Mutating a minibinder against a YfiR family protein

A site that mixes exposed aromatic and aliphatic side chains with lysines and arginines asks a binder to cover nonpolar surface without stranding charged groups away from water. A mostly helical site on a YfiR family protein from Verrucomicrobiaceae posed this problem for an 84-residue minibinder. Nothing was measured at the bench: every structure and outcome was computed.

Target: MIVPFMTRACRKHPWLLVMACFLAIASDVRAQPSKEYQLKAAFLYNFAKFVEWPARSFASPESPFVIGVYRADSFGGELEKAVKGRKIGGHPIVVSLVPSAAAARQTQILFVGAAQDGKLAELKGALQGSPVLTVGESPAFAKQGGMITFALKDNSLRFTIDNGSAEKAGVKISSQLRKLAQRQEGGTKP

Starting binder: EYYVDVTFEDPDGDEYSVSVPVDKEKQEEVRKIVERYQDDPNSNAFLVYYFVSDNRLYVYIAPLEDEEEARRVLEEILEVVRRR

A model of the two together, with the target as the first chain:
Amino acid sequence: MIVPFMTRACRKHPWLLVMACFLAIASDVRAQPSKEYQLKAAFLYNFAKFVEWPARSFASPESPFVIGVYRADSFGGELEKAVKGRKIGGHPIVVSLVPSAAAARQTQILFVGAAQDGKLAELKGALQGSPVLTVGESPAFAKQGGMITFALKDNSLRFTIDNGSAEKAGVKISSQLRKLAQRQEGGTKP
Amino acid sequence: EYYVDVTFEDPDGDEYSVSVPVDKEKQEEVRKIVERYQDDPNSNAFLVYYFVSDNRLYVYIAPLEDEEEARRVLEEILEVVRRR
């Protein structure tokens, strides 16, 4: 059989043949960058499946899993839609606008929009030692020890993980999610 | 008219995207496929979906430990959208 290009790659990555057929059925490709926060909301929900919080993060087995949005609603209702009727570890998910750094300690996930870059030091101090997964969207957030930071690259939503910051807070991010984030940073292989 | 937009990341981090016209019933079937795999506590795929609009469903698929589950999710979606 004459397919020399595919002899080695096909044996390691059989789904490459599926991808070739996938392209053959494509009829219209439309990226929707204006839906950025709907996508971020869906990612926030899915991050929770790959993260473990210590038992002290919950007052009881019936306590809500709180996803907080710090000081200003970046999502315009999209986060509530993404999590409606869903649970993490038996805890019903609720979305809350978090008006102060002190209130942020009561959340399991805290989203920090780029508009709050001027308040990051206050937030870091207030959250010291609290098992809150922090998620942001700016380089300043990442530099200030944010745990997960979204970035837009070539119209694709990507994210980076600072596992050291998560460990210090007692939040365990799975190795699978950490490897996915590393793959998205683009390897430095020469 | 309804759509399913799929973005698939291969193990090297490269993304492939397609938009397929479907009817509403097929769009709902695709959503249910994604949710079923998302509900697996031992998932080996990172799966996200959201509605871009009332008639457009976006799905993101990436492998985690190995590529088998991510490939299977993609194949199931393709089987639905090709059905006559």

Each variant was made from, and compared with, the best design so far, called the template. All mutations were in the binder.

Q38E+S53N changed a helix 1 glutamine that hydrogen-bonded to target N46 and K49, and a strand 3 serine with no lasting contact. The pair was favored by the calculation and became the template. E38 kept both bonds and added a salt bridge to target R86, a plausible source of the gain, while N53 stayed unengaged.

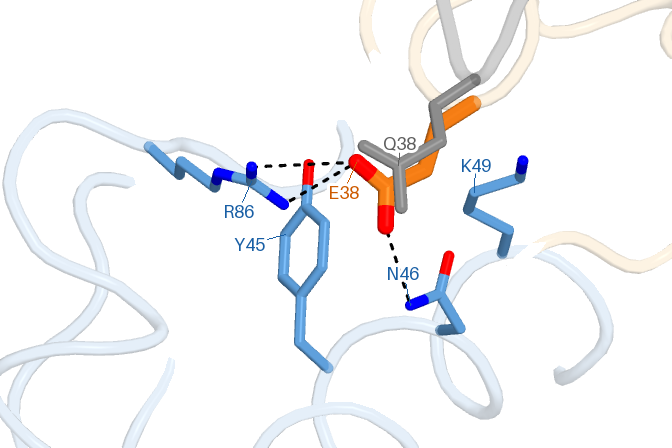
Q38E beside target Y45, N46, K49 and R86, with the old side chain gray, the new one orange and target residues blue. The close-ups each come from a single predicted structure, whose polar contacts are dashed; the description keeps to bonds found in a majority of the models.

V20N+D39Y replaced a strand 2 valine grazing target L23 and a helix 1 aspartate grazing target Y45 and K49. Predicted affinity fell sharply. The binder shifted, N20 only brushed target F22, Y39 found no partner, and binder E38 lost both hydrogen bonds. Asparagine may suit a strand near nonpolar residues poorly.

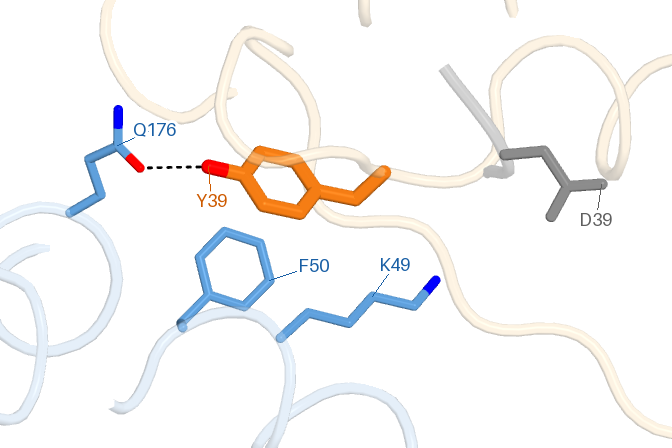
D39Y near target K49, F50 and Q176, with the old binder overlaid on the new pose.

In E15I+P63V, the strand 2 glutamate had hydrogen-bonded to target S156, and the strand 4 proline had a backbone bond to target R183. The result was a predicted loss. V63 kept its bond, but I15 disengaged, and binder P11 and L64 lost backbone bonds to target R183. Isoleucine's lack of a polar group probably contributed.

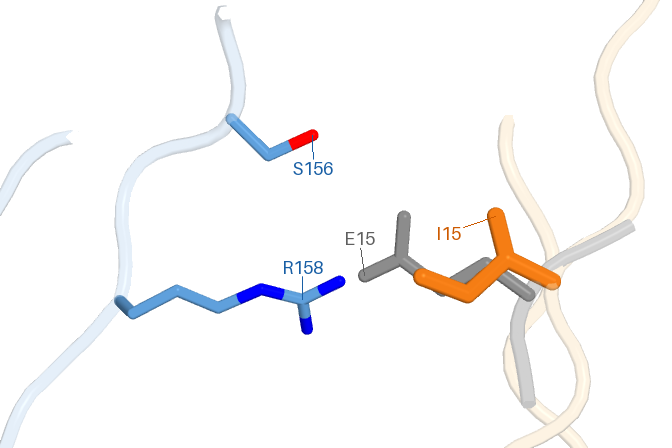
E15I beside target S156 and R158.

E38D+F46I shortened the glutamate bridging to target R86 and replaced a strand 3 ring nestled among target F43, N46, F47, F50, L177 and L180. The calculation strongly disfavored it. No reliable complex emerged; the smaller side chains may have fallen short of their partners.

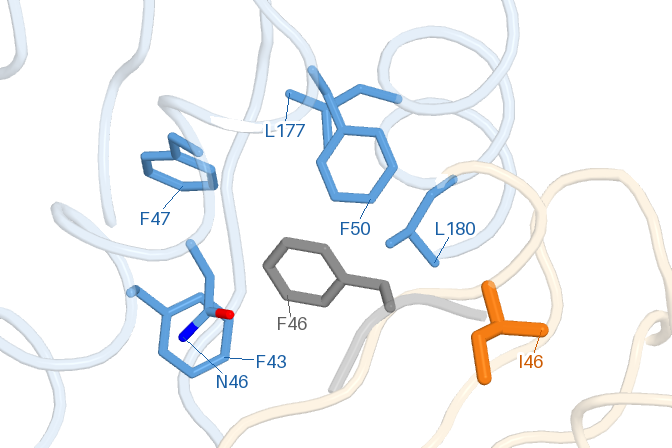
F46I overlaid on the earlier pose, among target F43, N46, F47, F50, L177 and L180.

D5E+E9L altered strand 1, where D5 skimmed target V29 and E9 skimmed target L180, R183 and Q184. It was predicted to be tolerated, without advantage, and was not kept. E5 paired with target K35 and L9 rested against target L180 and Q184, but losing two backbone bonds to target R183 and a salt bridge to target K179 perhaps offset this.

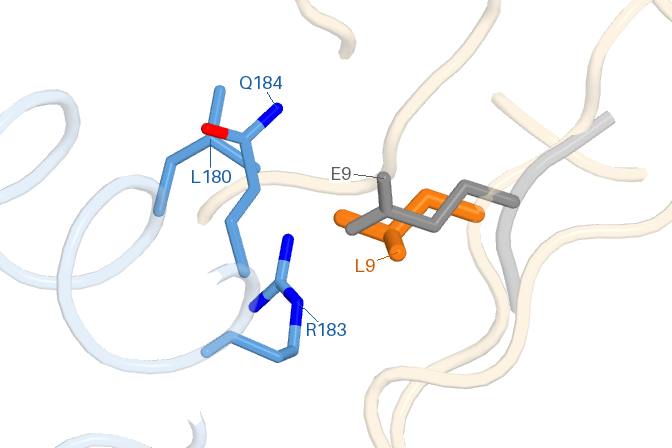
E9L beside target L180, R183 and Q184.

E15D+P21I+Y49D+F51N spanned strands 2 and 3. E15 and Y49 had hydrogen-bonded to target S156 and R86 respectively, F51 had grazed target Q38, and P21 had no stable contact. This variant was expected to be a far weaker binder. It could not be placed with confidence, possibly because trading two aromatics for small polar residues undermined the sheet.

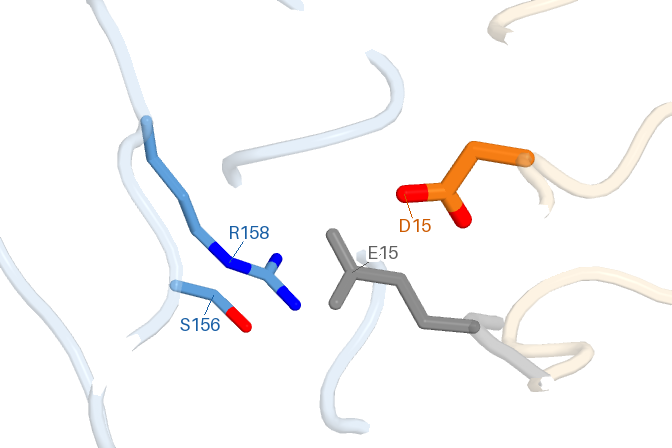
E15D overlaid on the earlier pose, near target S156 and R158.

L74I reshaped a helix 2 side chain lying against target W15. Predicted affinity was essentially unchanged, and leucine stayed. I74 reached target W15, V18 and M19, so touching more residues brought no evident benefit here.

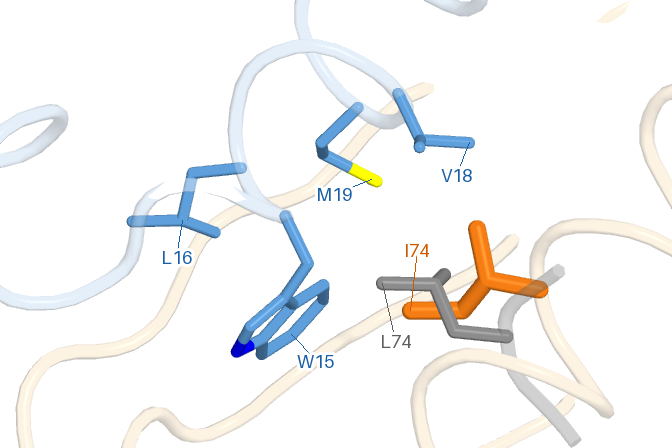
L74I beside target W15, L16, V18 and M19.

F46A, alone, removed the ring from the patch around target F43, F47 and F50. It was predicted to be severely damaging. No dependable binding arrangement remained, suggesting that this template relied on a large hydrophobic anchor there, and that F46I could have contributed to the earlier loss.

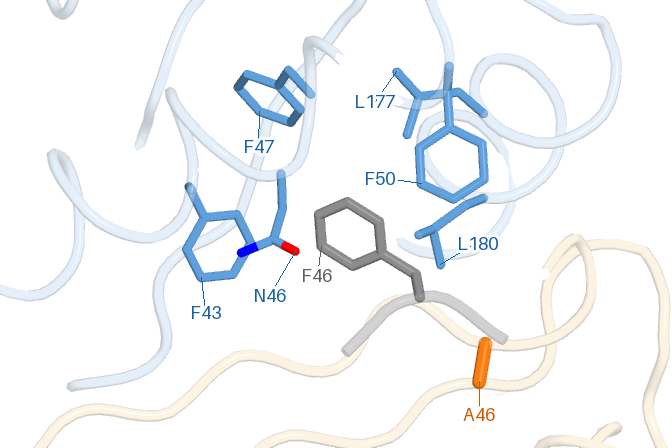
F46A overlaid on the earlier pose, among target F43, N46, F47, F50, L177 and L180.

D12G+E38Y+D39E+N53D removed two acids, loop D12 paired with target K12 and E38 paired with target R86. D39 had only slight contacts and N53 no steady ones. The calculation disfavored the set. In a shifted pose, Y38 lay against target Y45 and R86 and still bonded to target N46, G12 brushed target T188, and E39 and D53 were unengaged. The new packing apparently did not repay two lost salt bridges.

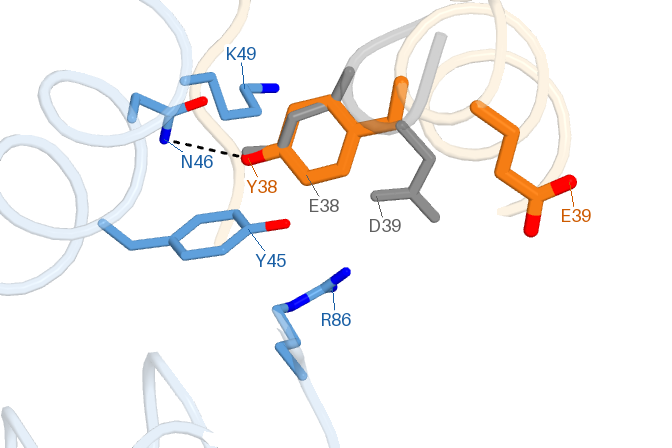
E38Y+D39E near target Y45, N46, K49 and R86.

P11Y replaced a loop proline that made a backbone hydrogen bond to target R183. Predicted affinity rose, and the mutation was carried forward. Y11 retained the bond and also leaned against that arginine, probably benefiting from the broad surface an aromatic ring offers.

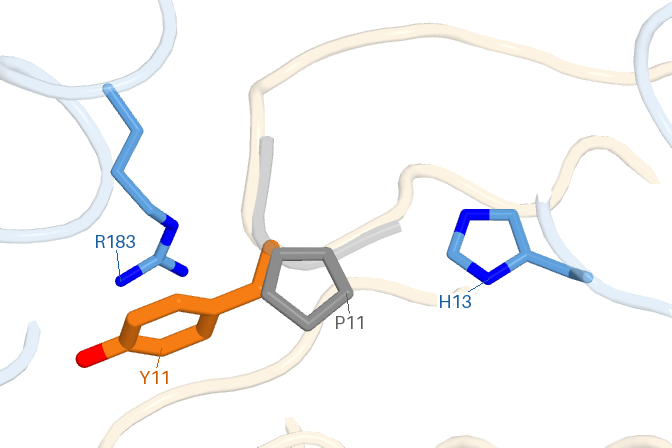
P11Y beside target H13 and R183.

Y11E+E15I replaced that tyrosine along with the glutamate now engaging both target S156 and R158. A large predicted loss followed. Both new residues made only glancing contacts, and binder L64 lost its backbone bond to target R183. Placing an acid near that arginine did not produce a salt bridge, and loosening two attachment points together likely explained the severity.

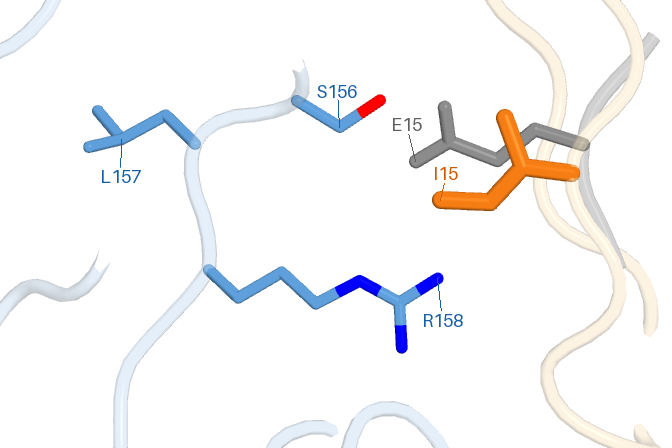
E15I beside target S156, L157 and R158.

S43A+V52S changed a loop serine skimming target Q176 and a strand 3 valine with a backbone bond to target Q38. The pair was predicted to be advantageous and entered the template. A43 had no lasting contact and S52 merely grazed target K35 and Q38, while binder L74 gained packing against target W15. These contacts did not clearly explain the gain.

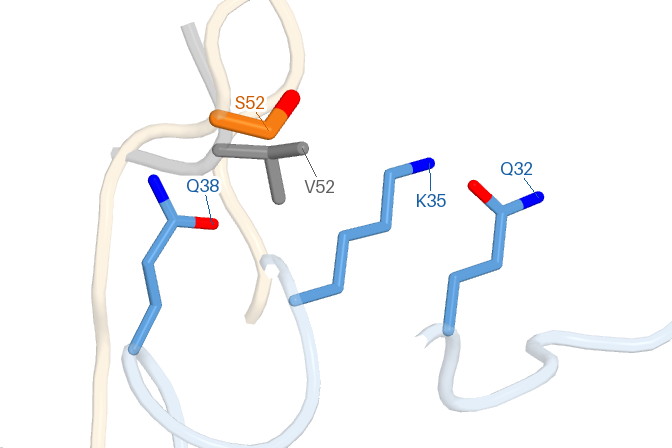
V52S near target Q32, K35 and Q38.

E67W put a bulky ring in helix 2, where glutamate had lightly touched target H13 and W15. Predicted affinity fell steeply. W67 settled against target P14 and W15, but the binder moved, its D10 and D12 lost salt bridges to target K12, and D10 lost a hydrogen bond to target H13. Accommodating the ring seemingly cost this polar network.

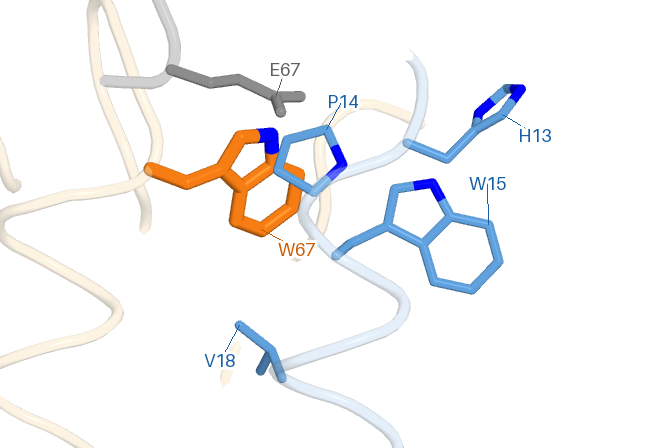
E67W beside target H13, P14, W15 and V18.

V20F+Y49F+A62I+P63V ran across three strands. V20 had rested on target F22 and A62 on target L180, while Y49 bonded to target R86 and P63 to target R183. The combination gave a predicted gain and became the template. In a shifted pose, F20 covered target M19 and F22, F49 met target L39, A42 and F43, I62 spanned target F43 and L180, and V63 kept the backbone bond. Binder F46 left target F43, N46 and F47, so hydrophobic anchoring appeared to have been redistributed, though no single mutation could be credited.

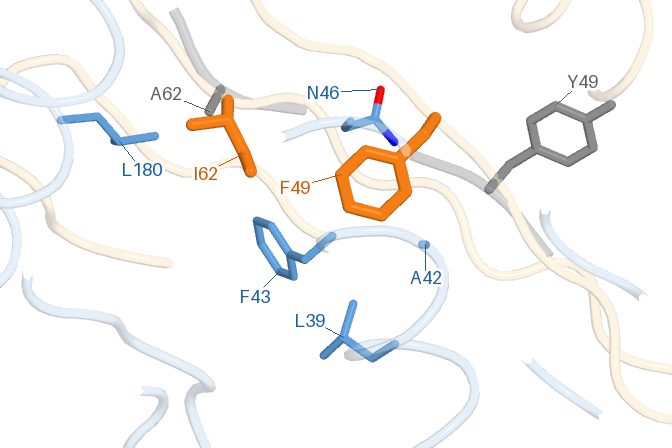
Y49F+A62I near target L39, A42, F43, N46 and L180, with the old binder overlaid on the new pose.

L74M revisited the leucine against target W15. The calculation was indifferent, and the template stood. M74 added contact with target M19; together with L74I, this suggested a position that accepts various medium-sized nonpolar side chains.

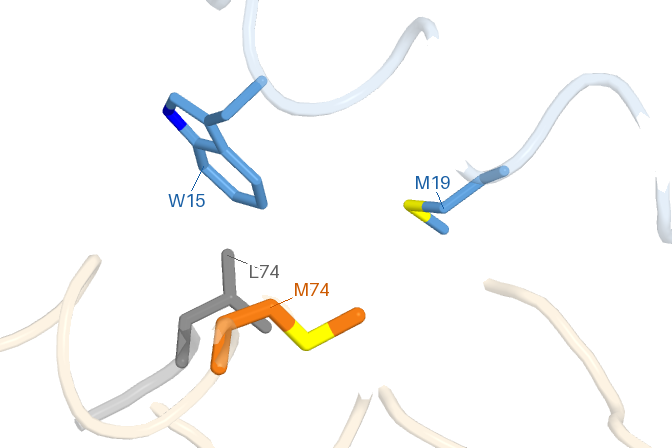
L74M beside target W15 and M19.

V6Y+D12N enlarged a strand 1 valine with no regular target contact and neutralized the aspartate paired with target K12. It was predicted to be highly damaging. No trustworthy pose was found. The lost charge, or tyrosine crowding the binder's own fold, could have been responsible.

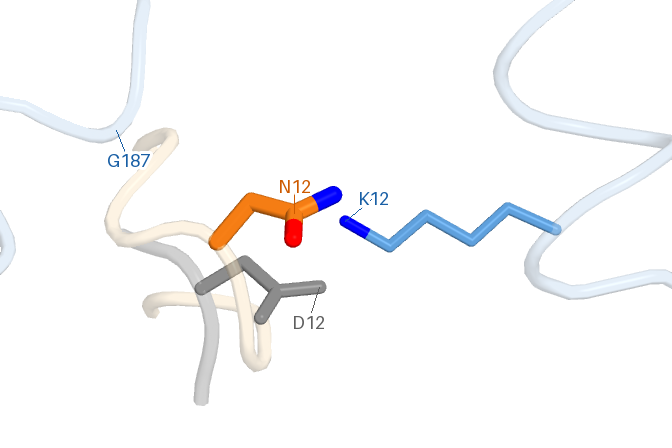
D12N overlaid on the earlier pose, near target K12 and G187.

E15R+Y16F+F49A+L64M changed four interface residues. E15 had bonded to target S156, neighboring Y16 lay against target A9, H13 and L16, F49 covered target L39, A42 and F43, and loop L64 met target F50, L180 and R183. The variant was expected to be a weaker binder. As the pose moved, R15 made a backbone bond to target T7, F16 met target C10, L16 and A20, M64 added target Q176, and A49 only grazed target A42. Losing the F49 ring and reversing a charge near target R158 were both plausible causes.

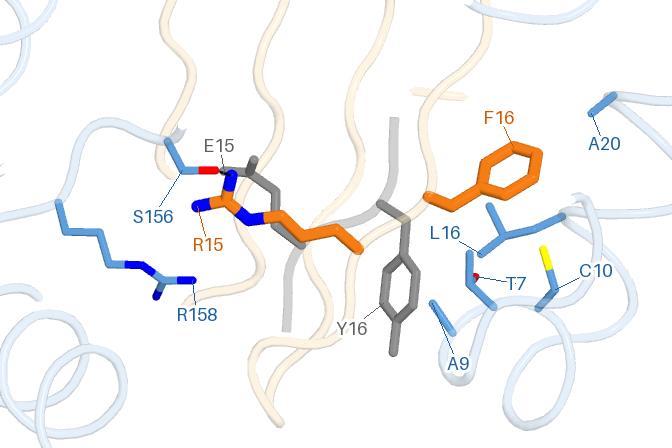
Y16F+E15R with target T7, A9, C10, L16, A20, S156 and R158.

The best design overall carried P11Y+V20F+Q38E+S43A+Y49F+V52S+S53N+A62I+P63V. Its interface was confidently modelled, and it was expected to be a much stronger binder than the start.

Final binder: EYYVDVTFEDYDGDEYSVSFPVDKEKQEEVRKIVERYEDDPNANAFLVFYFSNDNRLYVYIIVLEDEEEARRVLEEILEVVRRR

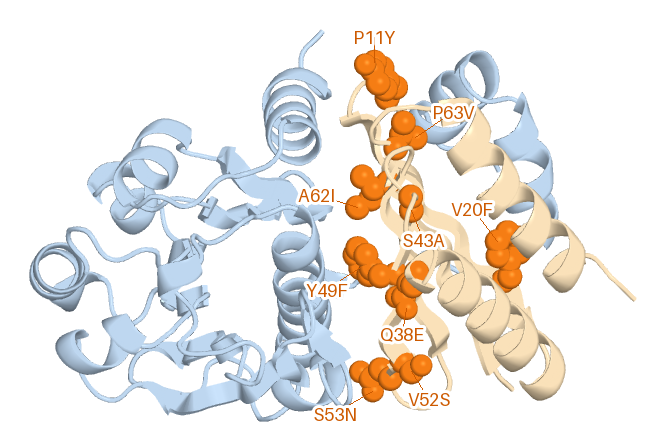
The final complex, with the target pale blue, the binder pale orange and side chains that differ from the start as orange spheres.

For this target, the predictions favored a sheet presenting large hydrophobic side chains. Binder F49, I62 and L64 together covered target L39, F43, F50 and L180, a surface partly served by binder F46 in the earlier pose. Binder F20 covered target M19 and F22, and a medium nonpolar residue at binder position 74 sufficed against target W15.

Around that core, they favored an aromatic at binder position 11 against target R183, with backbone bonds to the same arginine from positions 11, 63 and 64. They also favored acids at binder positions 10 and 12 facing target K12, and glutamates at 15 and 38 facing target S156 and R86, although these preferences were never isolated. Predicted losses argued against shrinking the anchoring aromatics, removing those acids, or adding bulk that gains packing at the expense of salt bridges.